# Designing a nanobody against a bacterial DUF3783 domain-containing protein

Target, a bacterial DUF3783 domain-containing protein: MKERIVCFALGLSGEDMEKGRASFYGLNREIRLDVVAVTEDMLDAQVGKILDGVTAGFEPNNTGKQQSGATALPPDLNQYRVVMVNTMEREQVLQVMRSFKAVLRDPQELIFAVITDTARTWTFGDYIGHLGREHEHMKSRNPG

Starting nanobody, numbered sequentially along the chain: EVQLVESGGGLVQAGGSLRLSCVASGITVSSRTMAWYRQPPGNERDWVATIRGDTLLYADSVKGRFTVSRDNAKNTLYLQMNSLEPEDTATYYCWDVNSDIWGQGTLVTVSS

Folding the sequences together gives this model.
């Protein structure tokens, strides 16, 4: 069975997601990387439930559609670009992170997170809001 | 200690060419994900090109005009820029994505 990583991406266009995916395959062709857009209708869903559905072969409620440009997100979340990664393997996490950072604009503003057991219990909206607040807090301590 | 030093920037007329160099120390460029970024005056850093192993990736705005390459014996990354346009005016940065170390940048000004 081919090993698989699932990423949830918020705030990335379809073009950005494909650039990140193509970049990853330039580094590692032995792992299937699935990049799933986080849409407004997913924000009230639990991360773990959507992840389990994708892993089992079900599409999330966004029908798998990846439009040019961002989906309509609430104002408090639409400023962020977030990639959530479903692997605990350190080297795989680094490969995903580096692959996206290497091909997207303003790479220091990208937010990466691993989907931990705790993260699985949150809704997407709550967890991404948490990640955004943490990102802003870290920037205020190190503004450079 | 990782250091990246860019050079080769300057003033060139539209339609002209420049070759930028990035000399690395403290890493081996062939084992890294290396990228060129540019920052136009008053704007964010935009991605230009990435080289990793045998994989070459380019932003749409530079495809067909710019070529990234490396010389492993000199531990140097290159950006060949042809058919330059005024919109290419920017400070160009070399970046080791693995270590998150940037060079100091080299200014390219393209006059019409």
């Amino acid at each position: 069975m081919k090993e698989r990583i699932v990423c949830f991406a918020l705030g990335l266009s379809g073009e950005d997601m494909e650039k990140g995916r193509a970049s990853f395959y330039g580094l590692n062709r032995e792992i299937r990387l699935d990049v799933v857009a986080v849409t407004e209708d997913m924000l009230d869903a639990q991360v773990g439930k959507i992840l389990d559905g994708v892993t089992a072969g079900f599409e999330p409620n966004n029908t798998g559609k990846q439009q040019s440009g961002a989906t309509a997100l609430p104002p408090d979340l639409n400023q962020y670009r977030v990639v959530m990664v479903n692997t605990m393997e350190r080297e795989q996490v680094l490969q995903v992170m580096r692959s996206f950072k290497a091909v997207l604009r303003d790479p220091q503003e990208l937010i990466f997170a691993v989907i931990t057991d705790t993260a699985r219990t949150w809704t997407f909206g709550d967890y991404i809001g948490h990640l955004g607040r943490e990102h802003e807090h870290m920037k205020s301590r190190n503004p450079g | 200690e990782v250091q990246l030093v860019e050079s080769g920037g300057g003033l060139v007329q539209a339609g002209g060419s420049l070759r930028l160099s990035c000399v690395a120390s403290g890493i081996t460029v062939s084992s890294r994900t290396m990228a060129w970024y540019r920052q136009p005056p008053g704007n964010e850093r935009d991605w230009v090109a990435t080289i990793r192993g045998d994989t070459l990736l380019y932003a749409d705005s530079v495809k067909g005009r710019f070529t990234v390459s490396r010389d492993n014996a000199k531990n140097t990354l290159y950006l060949q820029m042809n058919s330059l346009e005024p919109e290419d005016t920017a400070t160009y940065y070399c970046w080791d994505v693995n270590s998150d170390i940037w060079g100091q940048g080299t200014l390219v000004t393209v006059s019409s």

All structures and outcomes here are computed predictions, and none has been measured experimentally.

1. The first mutant combined T50->H, V97->A and D100->N. In the starting design, our reference, binder T50 (CDR2) hydrogen-bonded to the backbone of target A102. In CDR3, V97 packed against target R98 and A102, while D100 grazed target K101 and Q108. The edits rendered the binder far less potent in the prediction, with no reliable placement on the target. Histidine may have crowded A102 while alanine gave up packing.

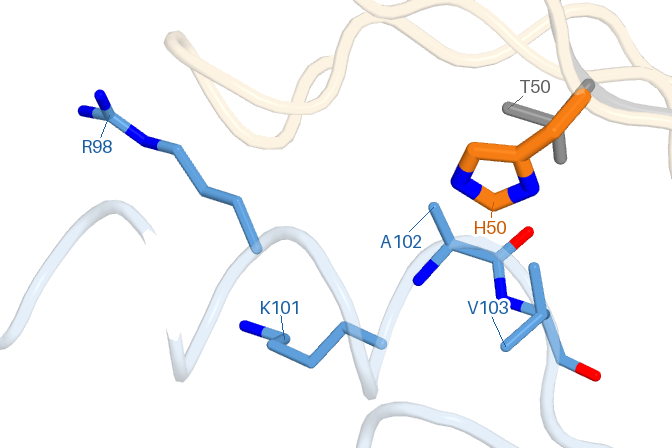
T50->H overlaid on the reference pose near target K101, A102 and V103, with the old side chain gray, the new one orange and target residues blue. Throughout, dashed lines are the polar contacts of just the one model drawn; the description keeps to bonds found in a majority of the models.

2. Next came A35->R, T50->N and N98->I. Binder A35 (CDR1) lay at the edge of target A102, T50 bonded to that residue's backbone, and binder N98 (CDR3) packed on target R98 and hydrogen-bonded to it through its own backbone. Our model estimated that binding fell sharply, and it found no convincing complex. Arginine plausibly needed more room than alanine had occupied.

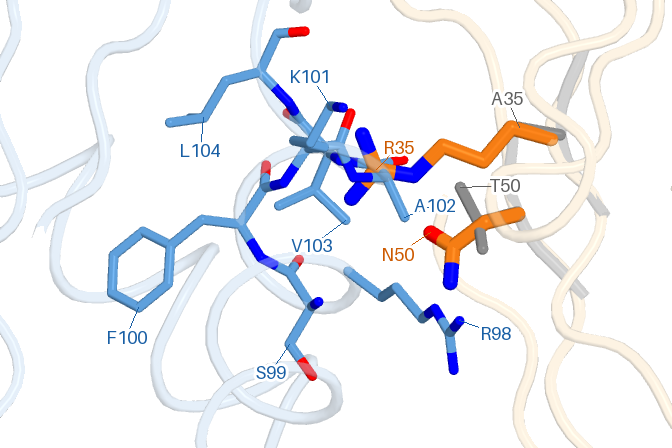
A35->R and T50->N overlaid on the reference pose beside target R98 through L104.

3. T50->V, R52->H and L57->I all lay in CDR2. Besides the T50 bond to target A102, this loop had R52 bonding to the backbone and side chain of target S23 and packing on target L27, and L57 resting on S23. Checked in silico, this looked like a major downgrade, with no dependable pose. Valine lacks threonine's hydroxyl and histidine lacks arginine's reach, so polar anchors were probably lost.

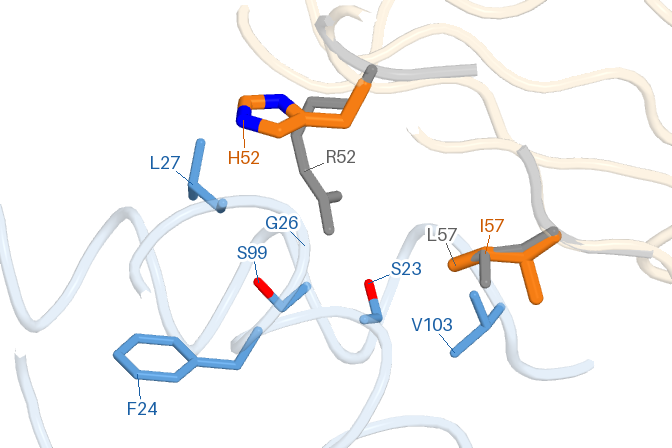
R52->H and L57->I overlaid on the reference pose near target S23, L27 and S99.

4. T50->Y, L57->R and N98->L replaced binder residues that touched target A102, S23 and R98, respectively. They made the binder much less potent by prediction, and its position became uncertain. A tyrosine ring may not have fitted where a small threonine met the target's helix.

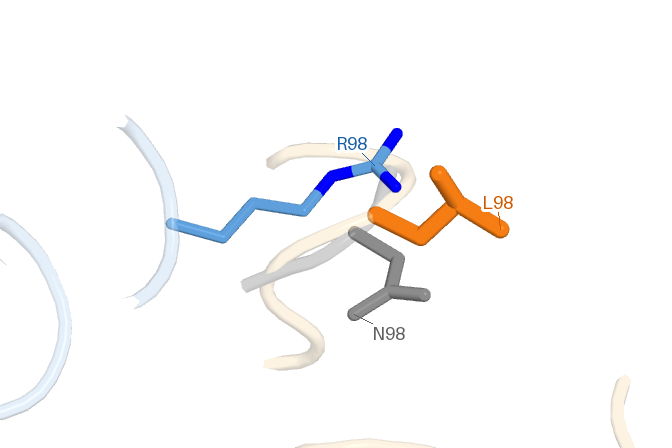
N98->L overlaid on the reference pose beside target R98.

5. This mutant carried T55->I, W95->V and D100->A. Binder T55 (CDR2) hydrogen-bonded to the backbone of target G26, W95 (CDR3) packed on target K101 and P107, and D100 skimmed target K101 and Q108. The model estimated greatly diminished binding and could not settle on a complex. I suspect the lost tryptophan, since valine offers little surface to a proline ring and a lysine's aliphatic stem.

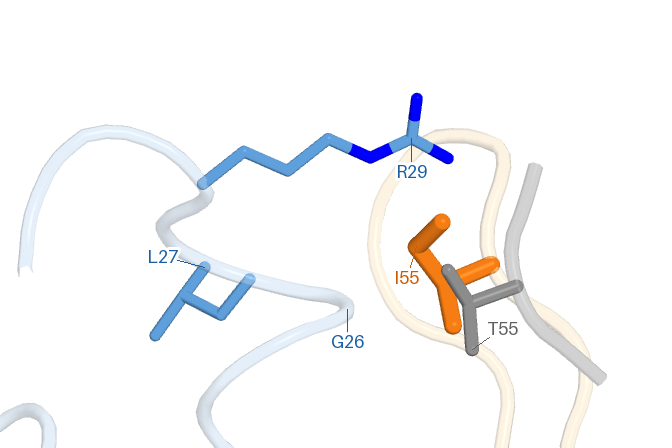
T55->I with target G26, L27 and R29.

6. T50->E, L57->E and N98->R put charges where neutral binder residues had met target A102, S23 and R98. In silico, the combination looked like a steep downgrade and gave no credible pose. Glutamate cannot ordinarily donate a hydrogen bond to a backbone carbonyl, and the new arginine may have been repelled by target R98.

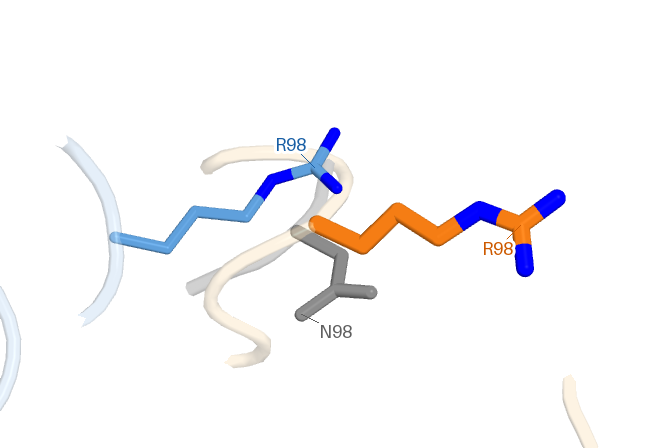
N98->R overlaid on the reference pose next to target R98.

7. R52->L and L57->Q changed two binder residues bearing on target S23, of which R52 also packed on target L27. The pair was predicted to render the binder far less potent, with no well-defined binding mode. Leucine might still pack on L27, but its side chain cannot hydrogen-bond to S23, which was a likely cost.

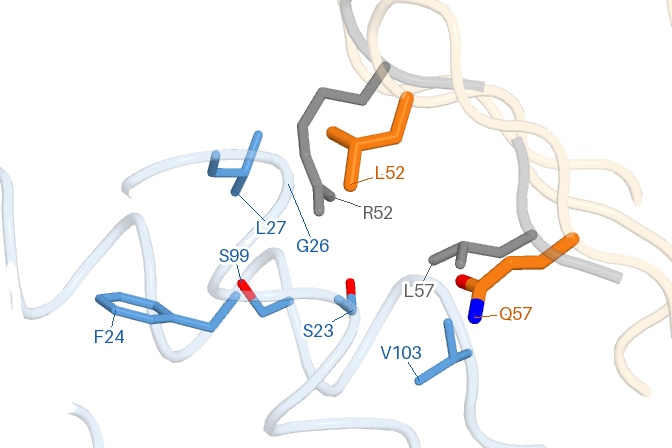
R52->L and L57->Q with target S23, L27 and V103.

8. W95->R, V97->Y and N98->E reworked CDR3, where binder W95 covered target K101 and P107, V97 lay against target R98 and A102, and N98 also met target R98. Our model estimated a large loss of binding and offered no trustworthy placement. Arginine brought positive charge toward K101, and tyrosine may have overfilled valine's space. Any attraction between the glutamate and target R98 apparently did not compensate.

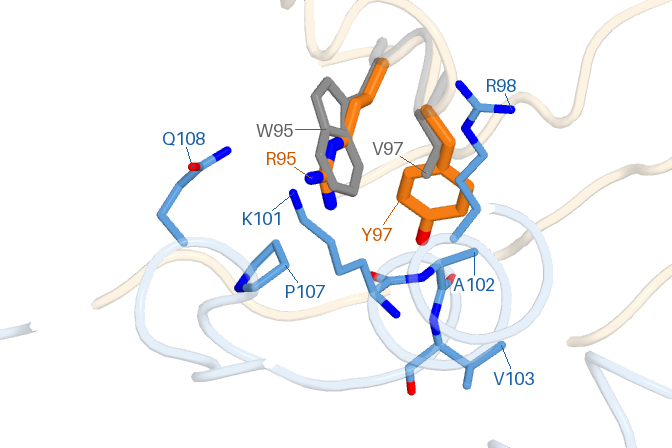
V97->Y and W95->R overlaid on the reference pose near target R98, K101, A102 and P107.

9. R52->L was paired with T55->I, replacing binder residues that hydrogen-bonded to target S23 and the backbone of target G26. The computational check showed a severe downgrade and no reliable complex. R52->L was shared with mutant 7, which cast suspicion on the missing arginine without isolating it.

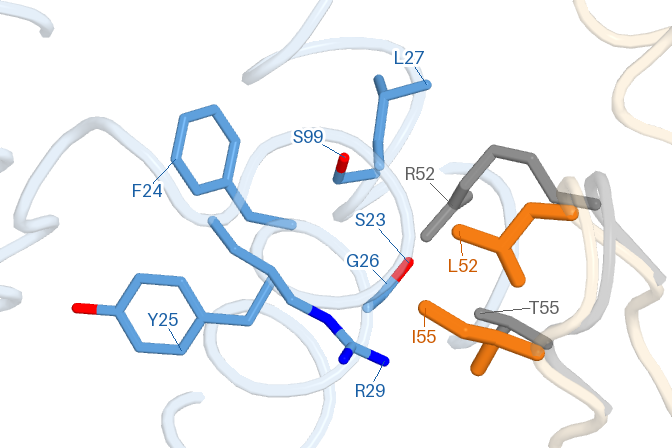
R52->L and T55->I overlaid on the reference pose along target S23 through L27.

10. This mutant combined R52->S, V97->I and N98->R. Binder R52 had engaged target S23 and L27, while binder V97 and N98 both packed on target R98. The edits left the binder much less potent in the calculation, without a convincing pose. Serine is polar but was probably too short to stand in for arginine, and like charges again faced each other at target R98.

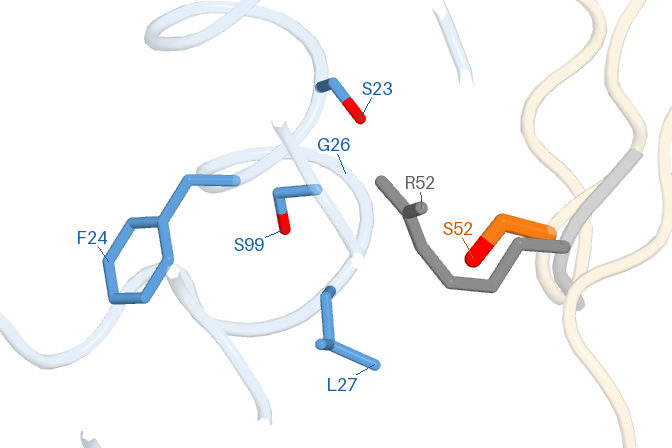
R52->S overlaid on the reference pose near target S23, L27 and S99.

11. R52->M and V97->F altered the binder's contacts with target S23 and L27 on one helix and target R98 and A102 on another. The model estimated that binding dropped steeply, and the orientation was unresolved. Methionine keeps much of arginine's length but none of its hydrogen-bond donors, and phenylalanine may have been too bulky against A102.

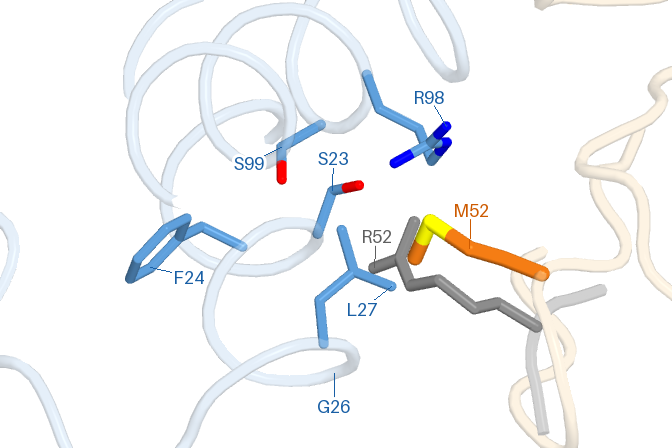
R52->M with target S23, L27 and S99.

12. L57->S and D100->M replaced a binder residue packed on target S23 and one only loosely near target K101 and Q108. Checked in silico, they looked like a large downgrade, with no dependable placement. Losing a negative charge near K101 may have mattered, but such modest contacts did not really explain the result.

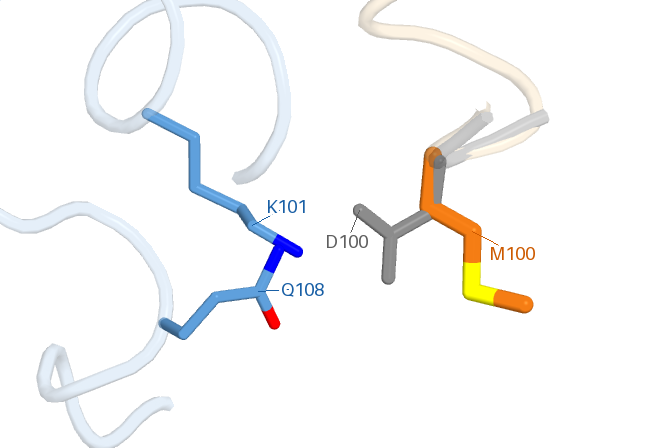
D100->M overlaid on the reference pose near target K101 and Q108.

13. Next were S31->T, D54->S and N98->D. Binder S31 (CDR1) and D54 (CDR2) had no persistent target contacts, while binder N98 packed on target R98 and bonded to it through its own backbone. These edits rendered the binder far more potent by prediction, and this mutant became the reference. Binder D98 kept the asparagine's contacts, and T31 and S54 made no lasting ones. Binder R52 gained packing on target S23 and a hydrogen bond to target S99, L57 gained packing on target A22, and T55 lost its bond to target G26. Aspartate preserves asparagine's shape and may have complemented the charge of target R98, although no salt bridge appeared. CDR2 also seemed to reseat, so no single edit could take the credit.

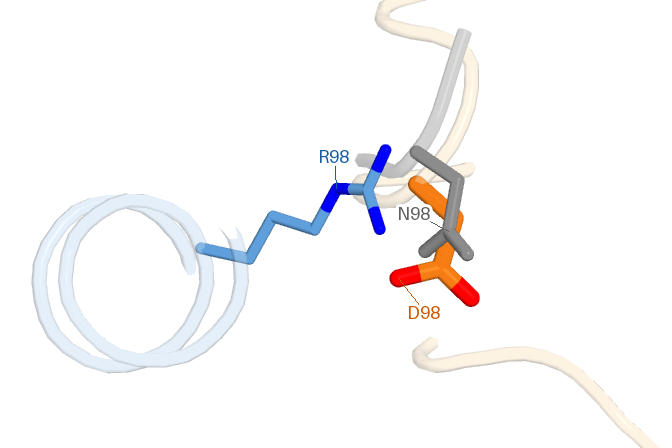
N98->D beside target R98.

14. R52->L, G53->A and T55->I were made on the new reference. Binder R52 now hydrogen-bonded to target S23 and S99 and packed on both and on target L27. G53 brushed target G26 and L27, and T55 brushed G26. Our model estimated much weaker binding, with no credible pose. Since T55 had already lost its bond, removing the arginine's link between the helices was the likelier cause, though replacing glycine could also have strained the loop.

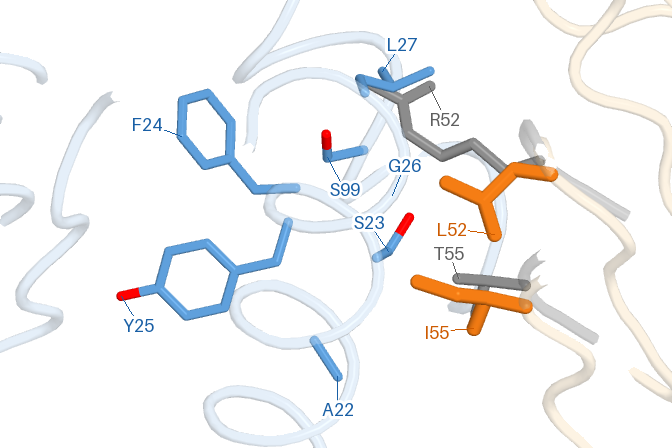
R52->L and T55->I with target S23, G26, L27 and S99.

15. R32->N and L57->P changed a CDR1 residue with no regular target contact and a CDR2 residue packed on target A22 and S23. In silico, this looked like an upgrade, and it became the reference. Binder N32 stayed clear of the target, and P57 gave up leucine's packing, merely grazing target V103. Meanwhile binder T50 gained packing on target A102, and R52 gained hydrogen bonds to the backbone and side chain of target Q95. Other replacements of L57 had appeared only in poorly scoring combinations, so proline may have acted through its distinctive backbone constraint, settling CDR2. A contribution from R32->N could not be excluded.

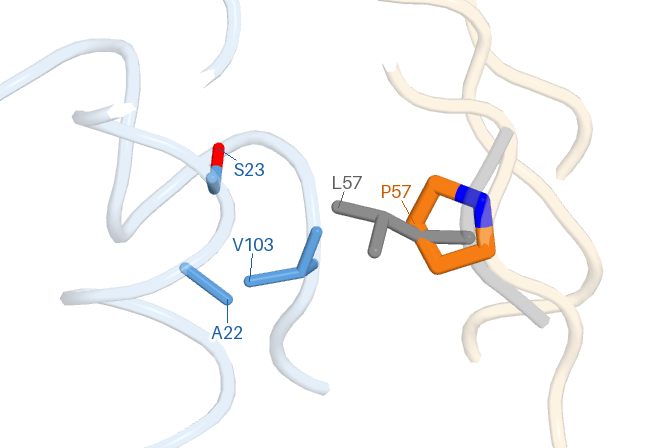
L57->P with target A22, S23 and V103.

16. This mutant combined T50->I, G53->A and T55->I. Binder T50 both bonded to and packed on target A102, while G53 lay lightly against target G26 and L27, and T55 against target A22 and G26. The edits made the binder far less potent in the prediction, with no reliable pose even though R52 remained. Isoleucine could offer packing at position 50, but the missing hydroxyl probably mattered more.

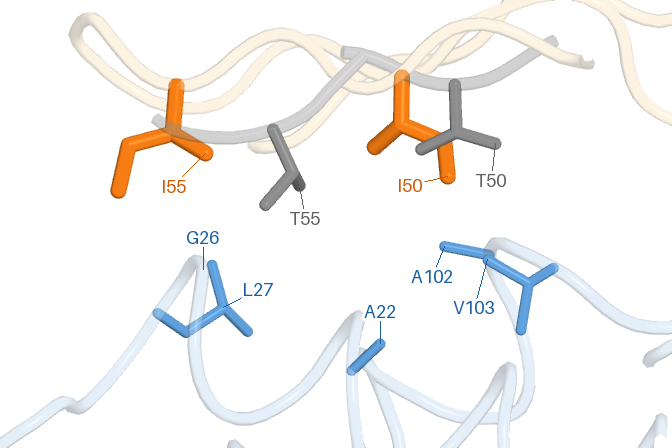
T50->I and T55->I overlaid on the reference pose near target G26, A102 and V103.

The best design was mutant 15, carrying S31->T, R32->N, D54->S, L57->P and N98->D. It was predicted to bind far better than the start, with moderate confidence in the modelled interface.

Final sequence: EVQLVESGGGLVQAGGSLRLSCVASGITVSTNTMAWYRQPPGNERDWVATIRGSTLPYADSVKGRFTVSRDNAKNTLYLQMNSLEPEDTATYYCWDVDSDIWGQGTLVTVSS

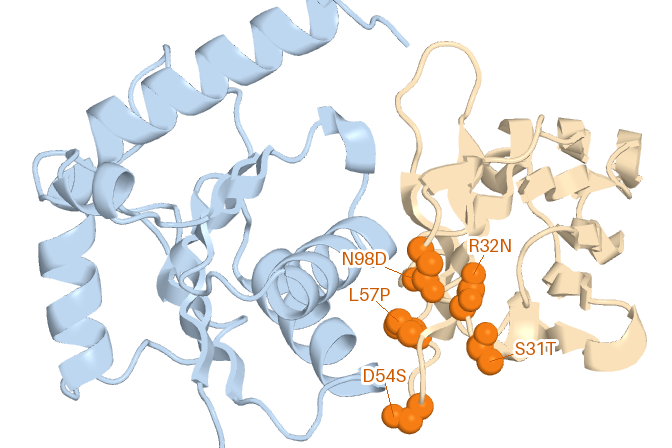
The whole final complex, with the target pale blue, the binder pale orange and side chains differing from the start as orange spheres.

Against this target, the predictions favored a binder that supplied hydrogen bonds to exposed backbone and packed closely from target Q95 to Q108. In CDR2, that meant a small hydroxyl-bearing T50 against target A102, and a long, donor-rich R52 reaching target S23, Q95 and S99 while packing on L27. Proline suited binder position 57, and in the final model binder S54 bonded to target G26 and R29. In CDR3, the predictions favored a broad aromatic W95 over target K101 and P107, a compact V97 against target R98 and A102, and short acidic residues at 98 and 100, bonding to target R98 and Q108, respectively.

The framework's interface residues were never edited but carried much of the modelled contact. Binder Y37 bonded to the backbone of target K101 and L104, W47 to that of A102, and R45 paired backbones with target D106. Binder W102 packed on target P107, and E44 formed a salt bridge with target R105.

The predictions argued against replacing binder T50 or R52, removing the aromatic at 95, resizing V97, or placing positive charge opposite target R98. Since every mutant combined edits, these are patterns across combinations rather than verdicts on single substitutions.